Biochemist: A tyrosine on a strand, with a lysine and an arginine close by, marks this site on a DUF2147 domain-containing protein.

The target sequence is MKKYLLLILFSFYSVHSFASDKLHGSVWKTIDDATNQPRALVRFNQDKNGNLSANIEKILVPSEANKCTMCEGTYKNKSLVGLTIVKNLKSVGQNKYDKGSILDPQSDKTYRFSLTVSPDGEKLTARGYIGISAIGRNQTWYRVK

The starting minibinder is NKLIKELDELAEIASKGYTKDVHDRTFKTLEEIDDNYDKLSEEDKKKFAELVEILKYYVEPDISHAGYHSNQ

The predicted pose of the binder on its target:
């Protein structure tokens, strides 16, 4: 009886670590909606509170790969690789996330951010907005991992 | 209402140039109005809706993060 009680307590500590969001560790290709050209690979990460962030893993535009020459402000002539662009994104339903922020490093502007993952998990609709979601723009990102 | 007056001023400034500073102030002001929306008078709610329609013209979110987009 005592042996099994100790095993149960040890297993209880281990079980707490199993749940993670399906976005955690995923990698997505972003598309410039004006040109339909791939722009970057972005990786999502989940923190201990369940909130999601995302960082630029790779720049897919060869002329900008080492530094952003088209950027204004903070990121002018800087490498964007590793930059966290999505912060504090929250799960708000099945396949639905909202209340985050997204930085556009080119304009140095921050927006509210929401996204919906398609039922098959291969696409997401990303939305940058300000205010009560009335002023915003949608893009489609494509899963690569 | 102080927040509506601030947004009205920002809409006027935006017509002369929508800079990062104007954007950051507009973002913060809109968030604060949203958080306090139920406390606005009906007159202020009407003015807010009008200002949002004006601001839509100047706001252009680009969430492709490292790309540039056409300004054309």
């Amino acid at each position: 009886m005592k042996k099994y009680l100790l095993l149960i307590l040890f297993s209880f500590y281990s079980v707490h670590s199993f749940a993670s969001d399906k976005l955690h560790g995923s990698v997505w290709k972003t598309i410039d909606d004006a040109t339909n050209q791939p722009r970057a690979l972005v990786r999502f990460n989940q923190d201990k509170n369940g909130n999601l962030s995302a960082n630029i893993e790779k720049i897919l535009v060869p002329s900008e790969a080492n530094k952003c020459t088209m950027c204004e402000g903070t990121y002018k002539n800087k490498s964007l690789v590793g930059l966290t662009i999505v912060k504090n994104l929250k799960s708000v339903g099945q396949n639905k996330y909202d209340k985050g922020s997204i930085l556009d490093p080119q304009s140095d502007k921050t927006y509210r951010f929401s996204l919906t993952v398609s039922p098959d998990g291969e696409k997401l609709t990303a939305r940058g907005y300000i205010g009560i979601s009335a002023i915003g723009r949608n893009q489609t990102w494509y899963r690569v991992k | 209402n102080k927040l509506i007056k601030e947004l009205d001023e920002l809409a006027e400034i935006a017509s002369k140039g929508y800079t990062k500073d104007v954007h950051d102030r507009t973002f913060k002001t809109l968030e604060e109005i949203d958080d306090n929306y139920d406390k606005l008078s009906e007159e202020d709610k009407k003015k807010f809706a009008e200002l949002v329609e004006i601001l839509k013209y100047y706001v252009e979110p680009d969430i492709s993060h490292a790309g540039y987009h056409s300004n054309q």

What are the comparisons based on?

Structural biologist: Structures and binding changes alike are computed, reflecting how a prediction model judges each interface, and none is measured.

Biochemist: What does the binder replacement H23Y do?

Structural biologist: His23, on helix 2, rests against target Lys109 and Tyr111 and hydrogen-bonds to the Thr110 backbone. Tyrosine is predicted to diminish binding. No reliable pose emerges, so I can only suspect that the larger ring fits poorly.

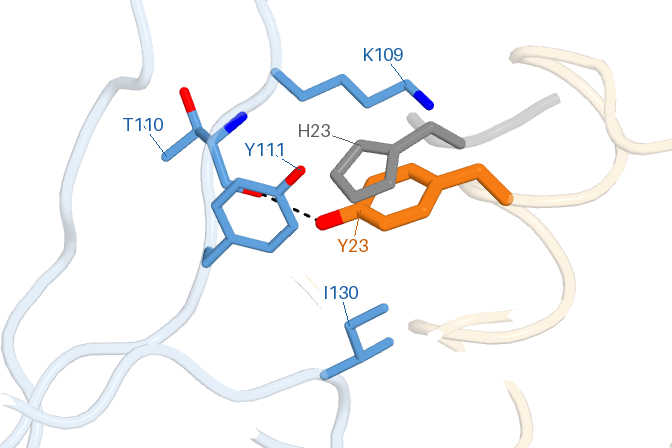
H23Y, with the old side chain in gray, the new one in orange, and target Lys109, Thr110 and Tyr111 in blue. Each close-up shows one of several predicted models, with close polar atoms joined by dashes; some don't hold up in repeat predictions, and the text doesn't count them.

Biochemist: And D34Q, farther along that helix?

Structural biologist: Asp34 touches target Ile132. This design is predicted to bind more tightly and becomes the running best. Gln34 also reaches target Gly131, although binder Glu60 loses its salt bridge to target Arg137. A longer, neutral side chain probably suits this nonpolar loop.

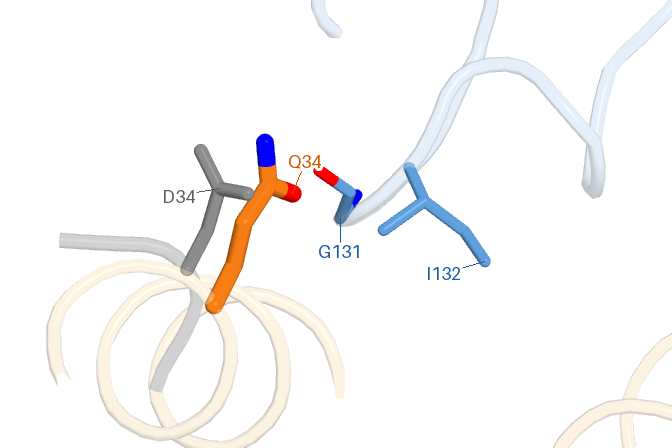
D34Q beside target Gly131 and Ile132.

Biochemist: What about adding S64N, in the binder's tail?

Structural biologist: Ser64 contacts target Gln139 and makes a backbone hydrogen bond to it. The replacement is computed to be favorable and is kept. Asn64 has no consistent partner, but the pose shifts: binder Pro61 loses contacts, while Asp62 gains a salt bridge to target Lys109 and a hydrogen bond to Tyr111. The benefit may be indirect.

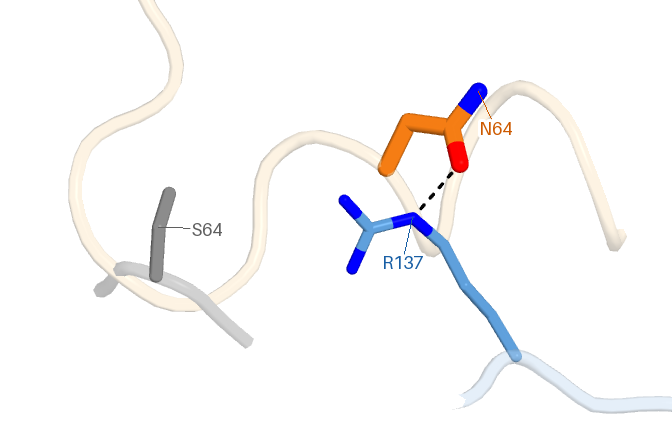
S64N near target Arg137, with the old binder laid onto the new pose.

Biochemist: How do T26F, D62Y and Y68W fare together?

Structural biologist: Thr26 grazes target Ile130, Asp62 makes those polar contacts, and Tyr68 lies against target Arg39, Ile59, Cys68 and Leu80. The design is predicted to bind more weakly. Phe26 still only grazes, Tyr62 has a backbone hydrogen bond to target Tyr111 but no salt bridge, and Trp68 meets target Arg39, Arg137 and Gln139. Losing either the charge pair or the nonpolar contacts could be responsible.

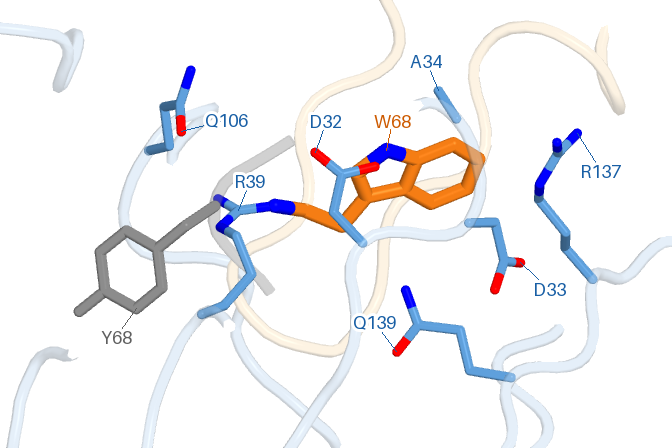
Y68W with target Arg39, Arg137 and Gln139.

Biochemist: What happens with H23N?

Structural biologist: His23 still touches target Lys109, Thr110 and Tyr111. Asparagine is computed to be unfavorable. It keeps the hydrogen bond to Thr110 but loses Tyr111, as does binder Asp62, which may explain the cost in this setting.

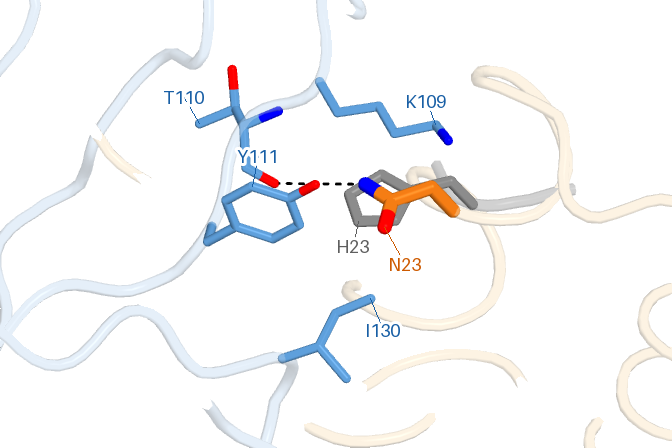
H23N facing target Lys109, Thr110 and Tyr111.

Biochemist: And A66N with N71Y?

Structural biologist: In the tail, Ala66 brushes target Arg39 and Gln139, and Asn71 brushes target Met70. The pair is predicted to diminish binding. Asn66 settles against Arg39, while Tyr71 finds no lasting contact. The pose shifts and binder Asp62 loses target Lys109 and Tyr111, a plausible cause.

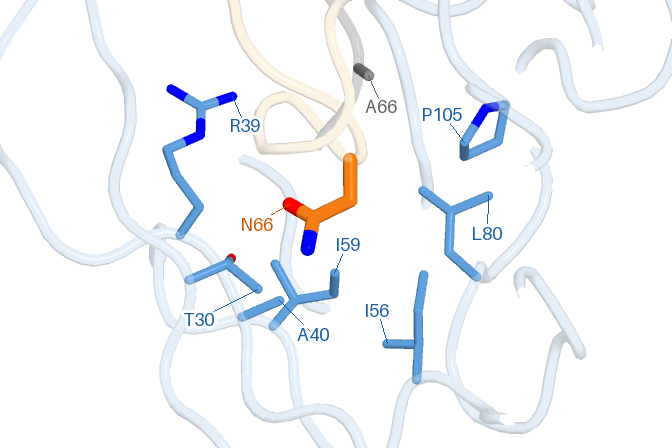
A66N near target Thr30, Arg39 and Ala40, with the old binder laid onto the new pose.

Biochemist: What about L30F, E31G and D62E?

Structural biologist: Leu30 covers target Ile130 and Gly131, while Glu31 and Asp62 pair with target Arg112 and Lys109, respectively. Weaker binding is predicted. Phe30 adds target Ile135, but both salt bridges disappear, and glycine may also destabilize the helix. The individual effects cannot be separated.

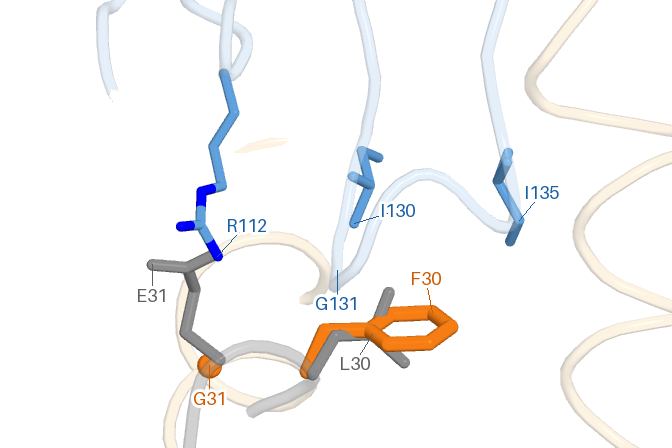
L30F and E31G with target Arg112, Ile130, Gly131 and Ile135.

Biochemist: How does F27W compare with the running best?

Structural biologist: Phe27, on helix 2, sits against target Tyr111, Arg112 and Ile130. Tryptophan is computed to be unfavorable. It keeps those partners and adds target Thr110 and Gly131, so the contacts offer no clear explanation.

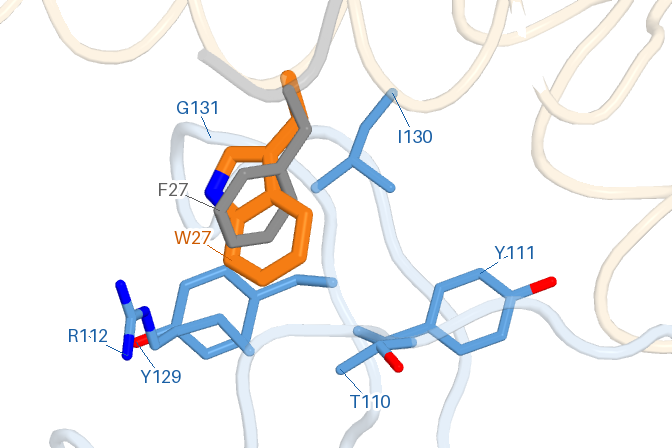
F27W against target Tyr111, Arg112 and Ile130.

Biochemist: And K20D with D62N?

Structural biologist: Lys20, on helix 2, touches target Asp108 and hydrogen-bonds to its backbone, while Asp62 pairs with target Lys109. This design is predicted to bind far more weakly, and its pose is uncertain. It may suffer from putting an acid beside Asp108, from neutralizing Lys109's partner, or both.

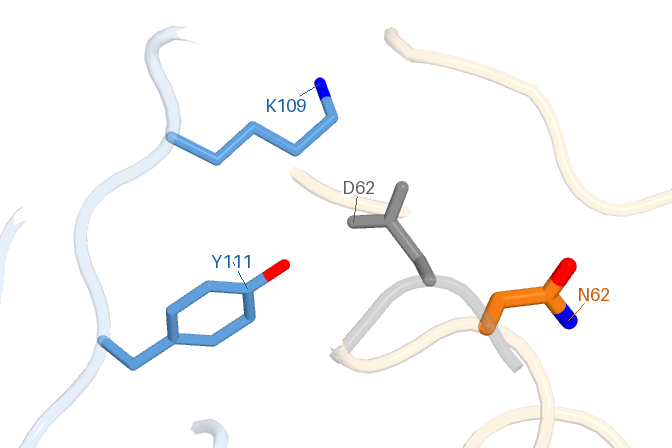
D62N near target Lys109 and Tyr111.

Biochemist: What does H23E do?

Structural biologist: His23 lies along the target strand from Lys109 to Tyr111. Glutamate is predicted to diminish binding greatly, despite the nearby lysine. There is no dependable pose, but partly burying a charge against the strand could be costly.

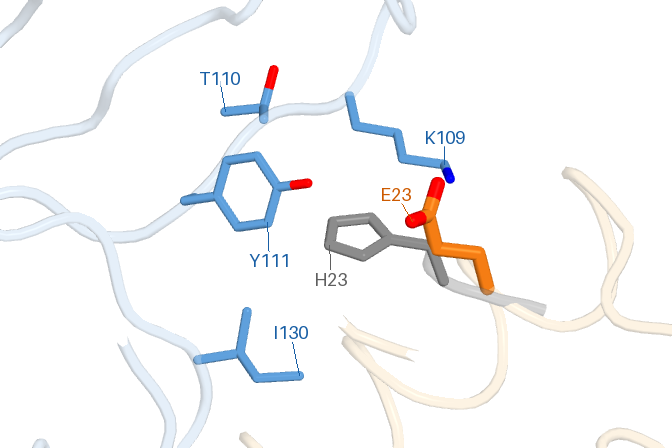
H23E laid onto the earlier design's pose, beside target Lys109, Thr110 and Tyr111.

Biochemist: What about E31N plus S70N?

Structural biologist: Glu31 forms the salt bridge with target Arg112, and Ser70, in the tail, skims target Asp32 and Ala34. The combination is computed to be strongly unfavorable. The binder cannot be placed reliably; I suspect the lost charge, though neither replacement appears alone.

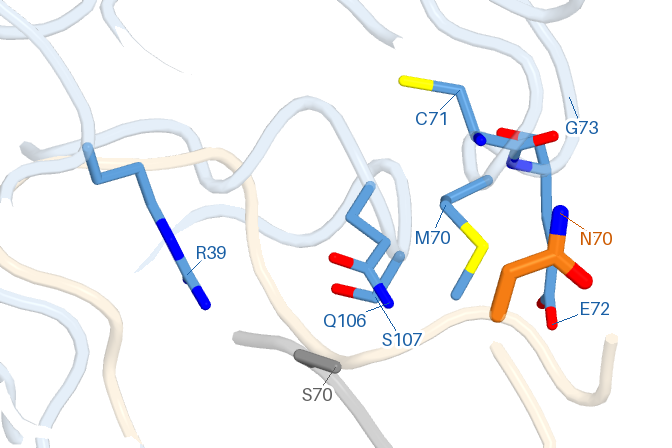
S70N laid onto the earlier design's pose, near target Arg39, Met70 and Gln106.

Biochemist: And H23N again, now with F27T?

Structural biologist: His23 and Phe27 are a helical turn apart, and both touch target Tyr111. The pair is predicted to boost binding, giving a new running best. Asn23 now retains target Lys109, Tyr111 and the Thr110 hydrogen bond. Thr27 makes only glancing contacts, while binder Leu30 and Val52 gain target Ile135 and Ile132, respectively. Since H23N alone is unfavorable in the predictions, threonine helps in its company, perhaps by letting the helix settle differently.

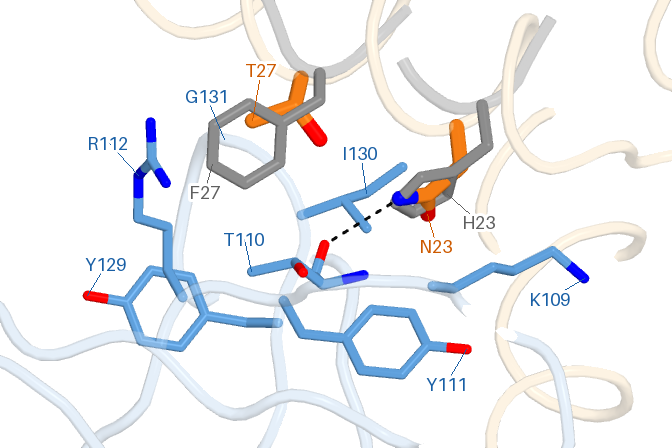
H23N and F27T with target Lys109, Tyr111, Arg112 and Ile130.

Biochemist: From there, what does K20E do?

Structural biologist: Lys20 still rests on target Asp108. Much weaker binding is predicted, with no trustworthy pose. Repulsion from Asp108 would fit both this design and the one containing K20D.

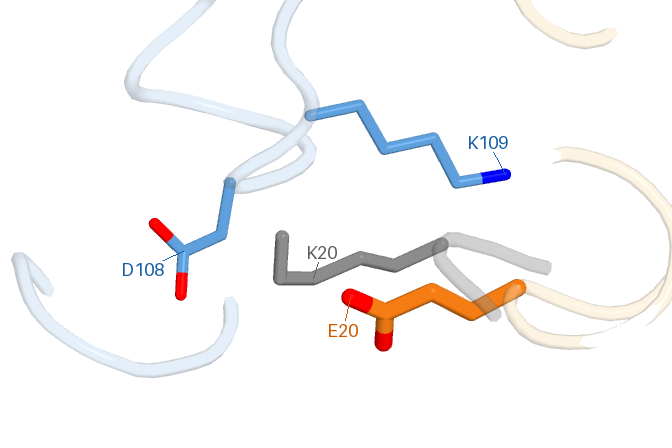
K20E beside target Asp108 and Lys109.

Biochemist: How about Y18F, H65I and G67S?

Structural biologist: All are in binder loops. Tyr18 contacts target Lys109, His65 only brushes target Arg39 and Asp104, and Gly67 makes a backbone hydrogen bond to target Gln139. The design is predicted to bind more tightly, and all three carry forward.

Phe18 keeps a backbone hydrogen bond to Lys109 and meets target Ile130. Ile65 nestles among target Ile102, Ala126, Arg127 and Gln139, with a backbone hydrogen bond to Gln139. Ser67 touches target Asp32 and also hydrogen-bonds to Gln139, while binder Tyr68 gains target Ala40, Ile56 and Ile59. Better nonpolar anchoring of the tail is a likely reason, but no single replacement can take the credit.

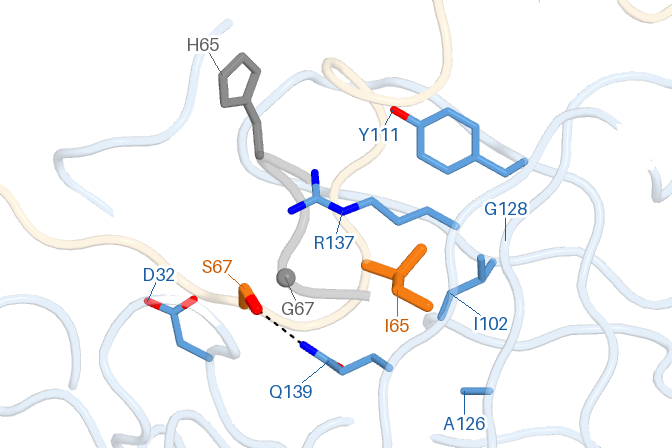
H65I and G67S with target Asp32, Ile102, Ala126 and Gln139, the old binder laid onto the new pose.

Biochemist: What happens with A66F?

Structural biologist: Ala66 now sits against target Thr30 and Trp141, its backbone hydrogen-bonded to Thr30. Phenylalanine is predicted to diminish binding sharply. It contacts target Arg39, Ile56, Ile85 and Pro105 instead, and binder Tyr68 loses its newly gained partners. The two rings probably compete for the same space.

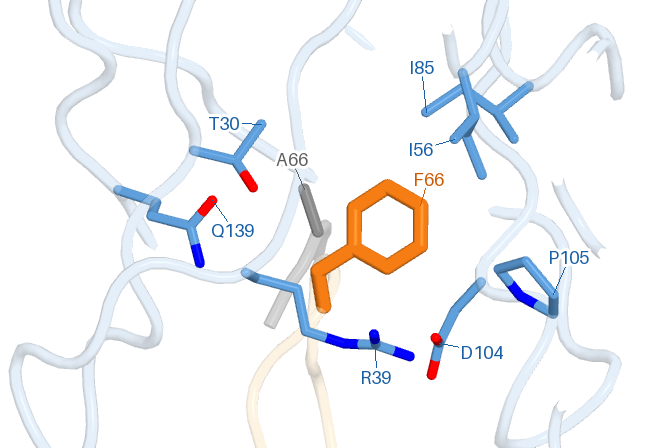
A66F among target Thr30, Arg39, Ile56, Ile85 and Pro105.

Biochemist: And V59I?

Structural biologist: Val59, on helix 3, contacts target Ile130 and Ile135. Isoleucine is computed to be unfavorable. It keeps both partners, so the local contacts do not explain this, though binder Ser67 loses its hydrogen bond to target Gln139.

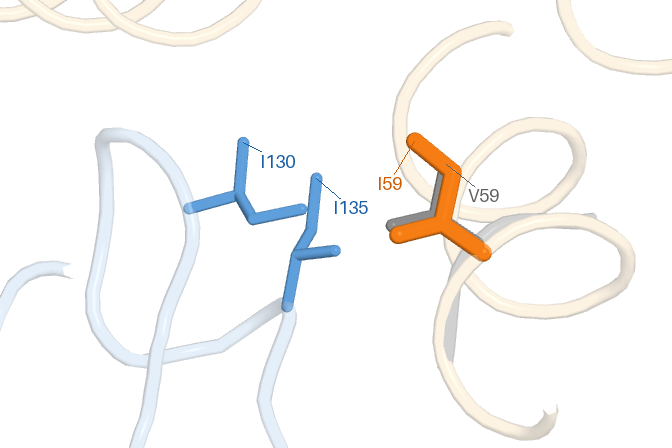
V59I against target Ile130 and Ile135.

Biochemist: Which design is best overall?

Structural biologist: The one carrying Y18F, H23N, F27T, D34Q, S64N, H65I and G67S. It is predicted to bind far more tightly than the start, with a confidently modelled interface.

Its sequence is NKLIKELDELAEIASKGFTKDVNDRTTKTLEEIQDNYDKLSEEDKKKFAELVEILKYYVEPDINIASYHSNQ

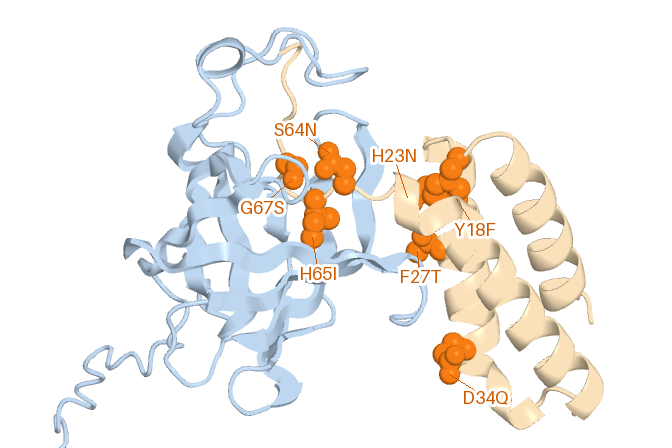
The final complex, with the target pale blue, the binder pale orange, and side chains that differ from the start as orange spheres.

Biochemist: So what does this target want from a binder?

Structural biologist: The predictions favor moderately sized nonpolar side chains, binder Leu30, Val52 and Val59, over the patch formed by target Ile130, Ile132 and Ile135, with the binder's neutral Gln34 at its edge. They favor complementary charges nearby: binder Lys20, Glu31 and Asp62 facing target Asp108, Arg112 and Lys109, respectively. Binder position 23 suits a neutral hydrogen-bonding partner for the target's Thr110 backbone, with asparagine preferred to histidine when paired with binder Thr27.

In the binder's tail, they favor Ile65 against target Ile102 and Ala126, a small Ala66 beside target Thr30 and Trp141, and Tyr68 against target Ile56, Ile59 and Leu80. They argue against acids at binder positions 20 and 23, and against extra bulk at 23, 27, 59 or 66, even when it brings new contacts.